# Tuning a minibinder against an SH3 domain-containing protein

The surface covered by the binder lay mostly on loops of the target, an SH3 domain-containing protein from Enterobacterales. It included lysines and arginines, a histidine, two tyrosines and a few aliphatic side chains.

Target sequence: MRIFVVLTTFLLVSFNCFSQTQCEEKDNLAQQKGVRFDSYNNGFSVTGHGRLYFYSAPDVACKNKDTFIVPGDVVNAYLDFNGYYSVMYFRGDGSQVEGWVKSSRLKENGTGNGPKQ

Starting minibinder, 63 residues: QPIPISEIDPEEFEDFLRWASEKMGMSPEEATAAAIAAAQSGEAEDSEELFNRLAERLERQNQ

Predicted starting complex, target first:
């Protein structure tokens, strides 16, 4: 009876570690291989229709269904990889959201957040 | 490259149905048929792109 309880507890702990690594590995690769934007001119506006979801990596399987922005919102882009831009979005309360979004929904707006020329 | 029905995100589909009813005056049946046809057309690579492209097309037709 004691041996059975210990085995059950061990299996539950092991399951949690397995599910988190795929998108982290894909994000690491994209961070290494992505093409950098010039931070002086990295401002983009969301275009098109509907929600623009954040992804934890530039892969369709890594969508964060709880985190999105809408047309008219603005972001700063940092990396271009596999049809996604890594971006930062500032909420109205000053908090930040970072992640990947599909680049087809973004248009340059002539702004940036990098150092002076 | 058609999108299988199983790969259509239910939350994105519900958001589309709401938008279609409120902005385009479409019944759920009409909006569902449009979504299925768009998924079968292969114009989009995933559910998010599907509904963005479909919504843009429907707005153009409604003008």
């Amino acid at each position: 009876m004691r041996i059975f309880v210990v085995l059950t507890t061990f299996l539950l702990v092991s399951f949690n570690c397995f599910s988190q690594t795929q998108c982290e590995e894909k994000d690491n690769l994209a961070q290494q291989k992505g093409v950098r934007f010039d931070s002086y001119n990295n401002g983009f506006s969301v275009t098109g229709h509907g929600r623009l979801y954040f992804y934890s990596a530039p892969d369709v399987a890594c969508k964060n269904k709880d985190t999105f922005i809408v047309p008219g919102d603005v972001v700063n882009a940092y990396l271009d990889f596999n049809g996604y831009y890594s971006v930062m979005y500032f909420r109205g309360d000053g908090s930040q959201v970072e992640g990947w979004v599909k680049s087809s929904r973004l248009k340059e707006n002539g702004t940036g957040n990098g150092p002076k020329q | 490259q058609p999108i299988p029905i199983s790969e259509i995100d239910p939350e994105e589909f519900e958001d589309f149905l709401r938008w279609a009813s409120e902005k385009m005056g479409m019944s759920p049946e009409e909006a569902t048929a449009a979504a299925i046809a768009a998924a079968q057309s292969g114009e989009a690579e995933d559910s998010e792109e599907l509904f963005n492209r479909l919504a843009e097309r429907l707005e153009r037709q409604n003008q």

All structures and binding effects described here were predicted by computation, and none was measured. Each variant was made from, and compared with, the working design, meaning the best one found so far. At first this was the starting minibinder, which could not be placed on the target with confidence.

## Variant 1: D46→T

The loop mutation D46→T ranked lower than the start. It exchanged a negative charge for a neutral, branched side chain. Neither design had a reliable binding geometry, so no particular contact could be blamed.

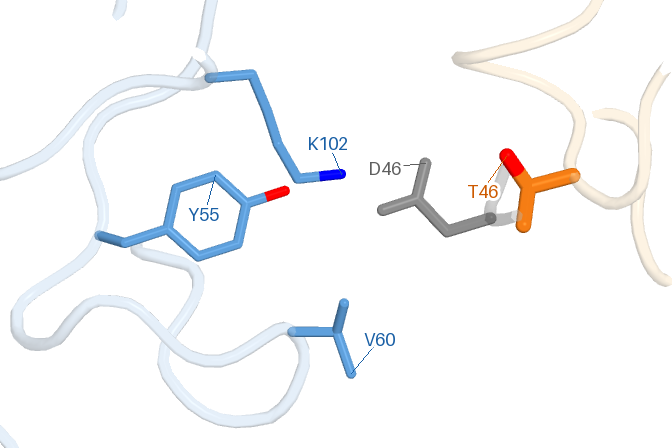
D46→T near target Y55, V60 and K102, with the old side chain in gray, the new one in orange and target residues in blue. The close-ups each come from a single predicted structure, whose polar contacts are dashed; the text counts only contacts that most of the models share.

## Variant 2: E12→H/N52→D

The pair E12→H/N52→D gave a poorer predicted binder. It removed an acid from the binder's first helix and added one to its third. The placement remained uncertain, and the two effects could not be separated.

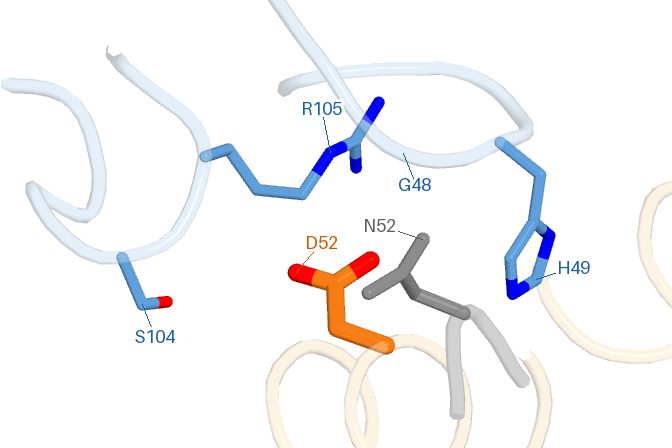
N52→D with target G48, H49, S104 and R105.

## Variant 3: N52→L

With N52→L alone, the predicted effect was negative. Leucine is close to asparagine in size but lacks its hydrogen-bonding amide. That loss may have mattered, although there were no dependable contacts to confirm it.

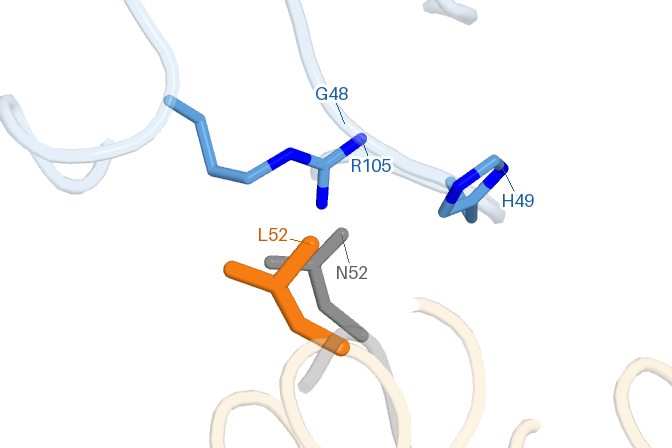
N52→L beside target G48, H49 and R105.

## Variant 4: E12→D/A55→F

The E12→D/A55→F variant was predicted to bind more weakly. It shortened an acid in helix 1 and replaced a methyl group in helix 3 with a bulky aromatic side chain. The modelled complex was too uncertain to show which was responsible.

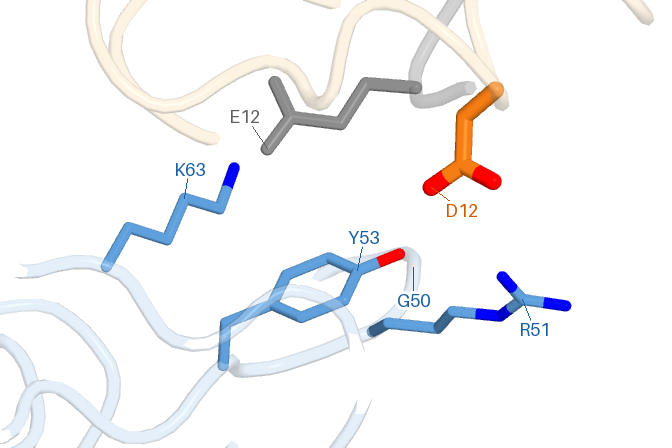
E12→D with target G50, R51, Y53 and K63.

## Variant 5: E12→K

The charge reversal E12→K ranked lower. An added lysine could be unwelcome near the target's own lysines and arginines, but this was an inference from chemistry alone, since the binder's position was still unresolved.

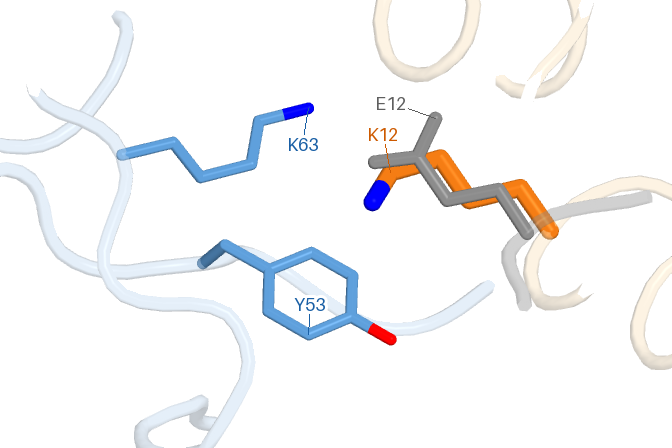
E12→K near target Y53 and K63.

## Variant 6: E12→L/E49→M

Combining E12→L/E49→M had a negative predicted effect. Two acids, in helices 1 and 3, became hydrophobic residues, and no credible interface emerged to explain the result.

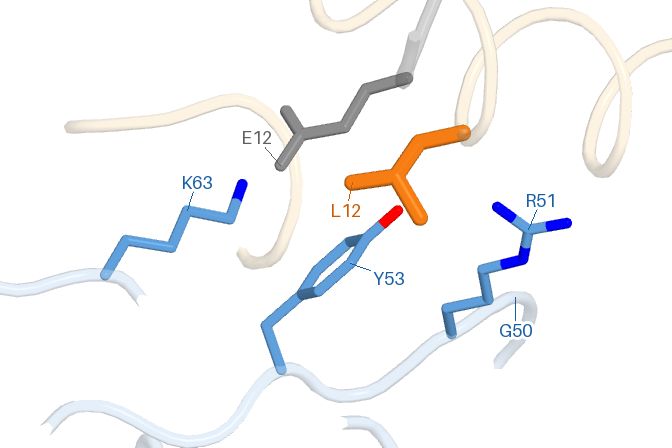
E12→L with target G50, R51, Y53 and K63.

## Variant 7: E12→L/A55→V

E12→L/A55→V also made a poorer predicted binder, again without a trustworthy placement. Losing the acid may have hurt, as may valine, which suits a helix less well than alanine does.

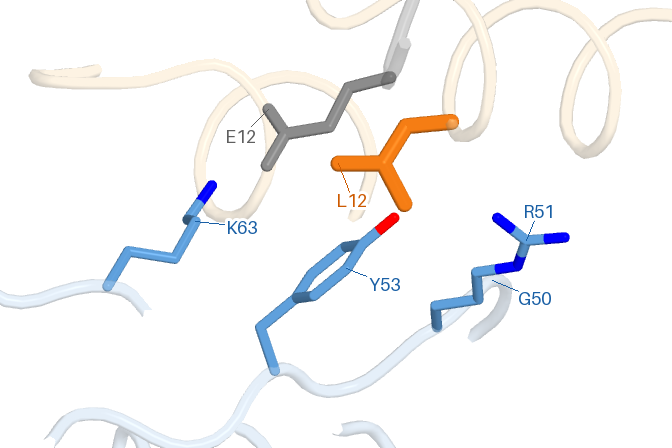
E12→L in this variant, alongside target G50, R51, Y53 and K63.

## Variant 8: N52→Y

N52→Y left the ranking essentially unchanged. Here contacts could be described: the binder's tyrosine rested against target G48 and R105 and hydrogen-bonded to the backbone of target S104. Plausible contacts thus did not guarantee a gain, and the start remained the working design.

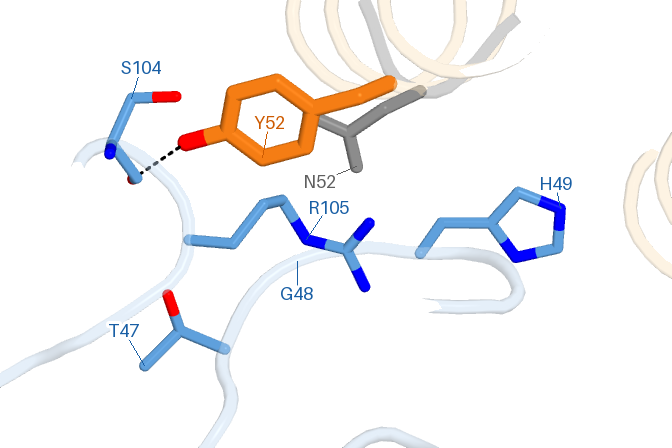
N52→Y among target T47, G48, H49, S104 and R105.

## Variant 9: E12→D/S21→R

The E12→D/S21→R variant ranked far higher and became the working design. Unlike the start, it had a well-defined position on the target. Binder D12 lay against target Y53 and hydrogen-bonded to it, a natural role for a carboxylate, which is a good acceptor. Binder R21, also in helix 1, made no consistent target contact.

D12 could not take sole credit, because the same mutation had ranked lower when paired with A55→F. Phenylalanine may have masked a benefit there, or R21 may have helped indirectly here.

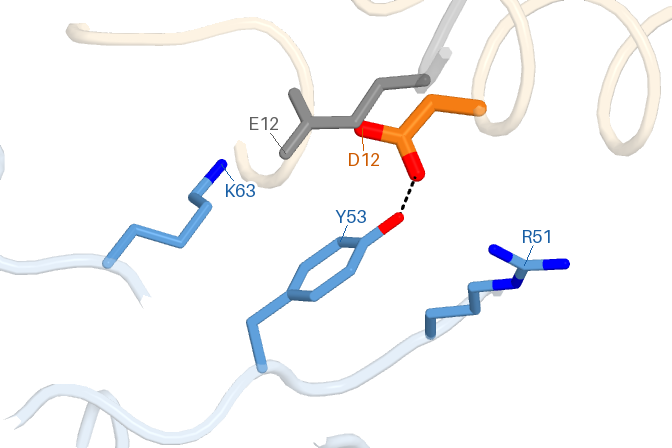
E12→D beside target R51, Y53 and K63.

## Variant 10: E56→D/E59→W

With E56→D/E59→W in helix 3, the design was predicted to bind much more weakly. Binder E59 had packed against target H49 and hydrogen-bonded to it, whereas tryptophan only grazed that histidine. Binder position 56 was peripheral throughout, brushing target G48 and H49 before and only H49 afterward.

The salt bridge from binder D46 to target K63 also disappeared. Losing the hold on H49 may have shifted the wider interface, although neither mutation was tested alone.

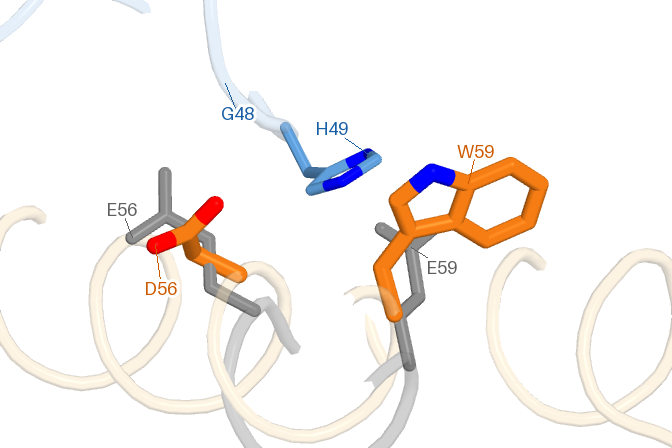
E56→D/E59→W with target G48 and H49.

## Variant 11: E48→D

The conservative mutation E48→D ranked lower. From helix 3, binder E48 had formed salt bridges with target K63 and K102, hydrogen-bonded to target Y55 and the Y53 backbone, and packed against Y53 and K102.

Aspartate kept the salt bridges and the Y53 packing but lost the hydrogen bonds and the K102 packing, probably because it is one methylene shorter. A new salt bridge between binder E49 and target K102 did not compensate. Reach appeared to matter as well as charge.

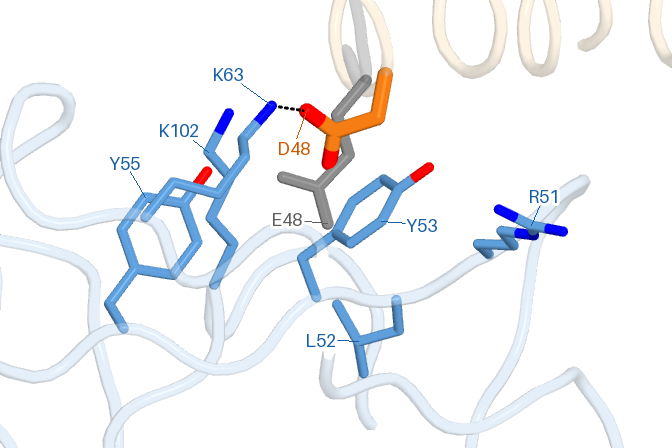
E48→D among target R51, L52, Y53, Y55, K63 and K102.

## Variant 12: E48→H

At the same position, E48→H had a strongly negative predicted effect, and the binder could no longer be placed reliably. Histidine carries no negative charge to pair with target K63 and K102, which may explain why it fared worse than aspartate.

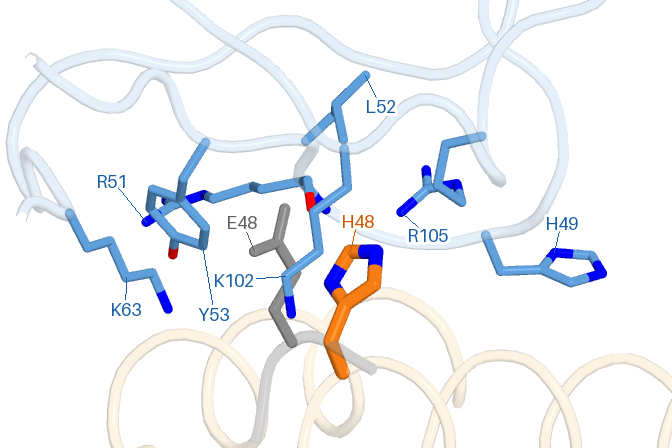
E48→H with nearby target residues including Y53, K63 and K102.

## Variant 13: E11→Q/E49→Y

E11→Q/E49→Y produced a far poorer predicted binder. Binder E11 had packed against target R51 and formed a salt bridge with it, while binder E49 had only skimmed target K102. With both acids replaced, the binding geometry became uncertain. The lost salt bridge was an obvious suspect, but this pair could not establish it as the cause.

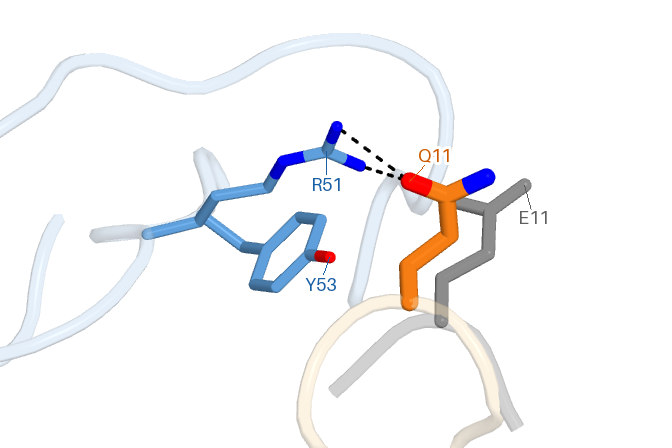
E11→Q near target R51 and Y53.

## Variant 14: D46→E/E49→M

The D46→E/E49→M variant ranked far lower and had no dependable placement. Binder D46 had bridged to target K63 and K102, hydrogen-bonded to target Y55 and leaned on target V60. The longer glutamate may have fitted this network badly, or removing the charge at binder position 49 may have done the damage.

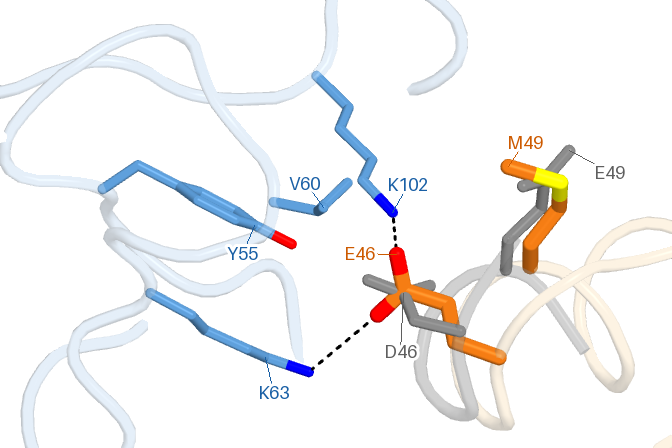
D46→E/E49→M with target Y55, V60, K63 and K102.

## Variant 15: E49→R

E49→R alone was predicted to weaken binding greatly, and it left the complex poorly defined. Although binder E49 had made little direct contact, it sat near target K102, a partner of binder D46 and E48. Arginine plausibly brought repulsion into this acidic cluster, since charges act beyond touching distance.

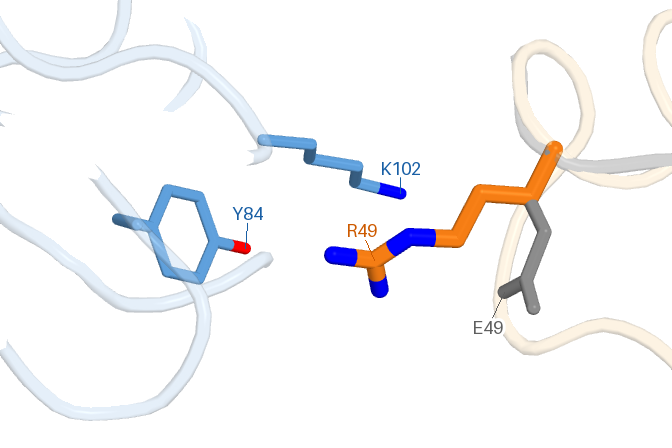
E49→R, laid onto the working design's pose, with target Y84 and K102.

## Variant 16: A34→L/N52→E

The predicted effect of A34→L/N52→E was strongly negative. Binder A34, in helix 2, had made no lasting target contact, while binder N52 had hydrogen-bonded to the backbone of target H49 and rested on target R105.

The variant lost its well-defined placement. Glutamate might seem suited to a nearby arginine, but its carboxylate cannot donate a hydrogen bond as an amide can. Alternatively, the larger leucine may have disturbed the binder's fold.

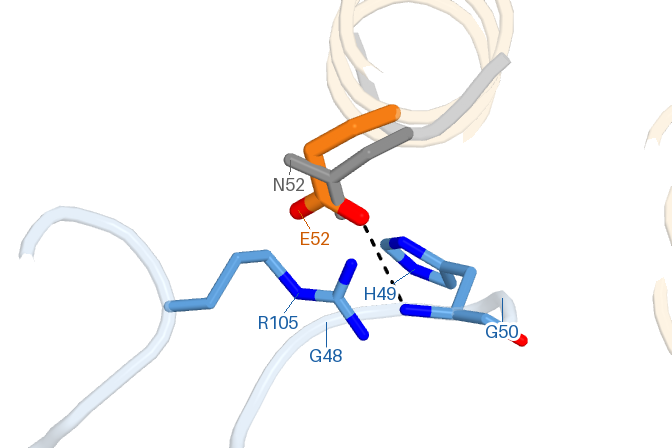
N52→E beside target G48, H49, G50 and R105.

## Variant 17: E11→P

With E11→P, the design was predicted to bind much more tightly, and the mutation was kept. Proline gave up the salt bridge to target R51 and made only glancing contact with R51 and Y53. Elsewhere, binder D9 gained packing against target K65, while binder E45 lost its packing against target V60.

These contacts did not readily explain so large a gain. Proline restricts the backbone and often suits the beginning of a helix, so it may have steadied helix 1 and the preceding loop.

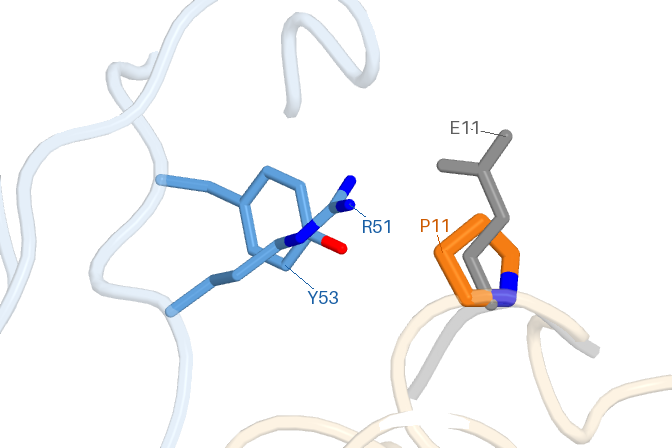
E11→P with target R51 and Y53.

## The final design and what the target favored

The best design carried E11→P/E12→D/S21→R. It ranked far above the start and had a confidently predicted interface.

Final sequence: QPIPISEIDPPDFEDFLRWAREKMGMSPEEATAAAIAAAQSGEAEDSEELFNRLAERLERQNQ

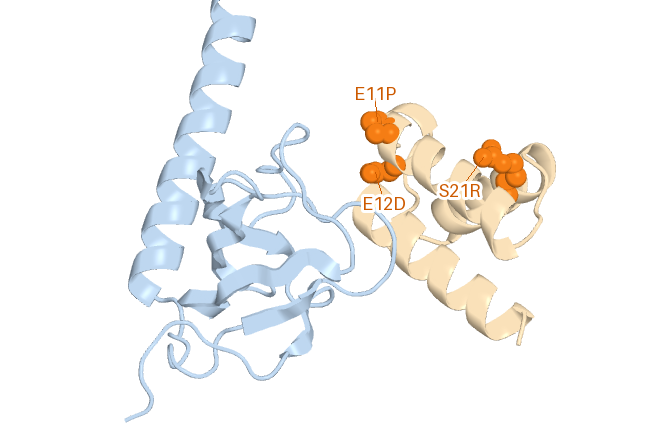
The final complex, with the target in pale blue, the binder in pale orange and the side chains of E11→P/E12→D/S21→R as orange spheres.

The predictions favored well-placed acids facing the target's basic loops. Binder D46 and E48 both engaged target K63, K102 and Y55, and position 48 appeared to need glutamate's length as well as its charge. Around them, binder D9 formed salt bridges with target K63 and K65, binder D15 paired with target R51, and binder D12 hydrogen-bonded to target Y53.

Target H49 was a second focus. It received packing from binder W19, A55 and E59, and hydrogen bonds from E59 and, through its backbone, from binder N52. Hydrogen-bonding side chains seemed to suit binder positions 52 and 59, with tyrosine tolerated at 52 in the starting design. Binder D9, D15 and W19 were never varied, so their roles rested on the modelled structure alone.

In the binder's first helix, the predictions favored proline at 11 over a salt-bridging glutamate, and D12 together with R21. They disfavored shortening or neutralizing E48, arginine at 49 and, in the starting design, lysine at 12, threonine at 46 and leucine at 52. Larger hydrophobic residues at 55 and 59 also looked best avoided, though they were tried only alongside other mutations.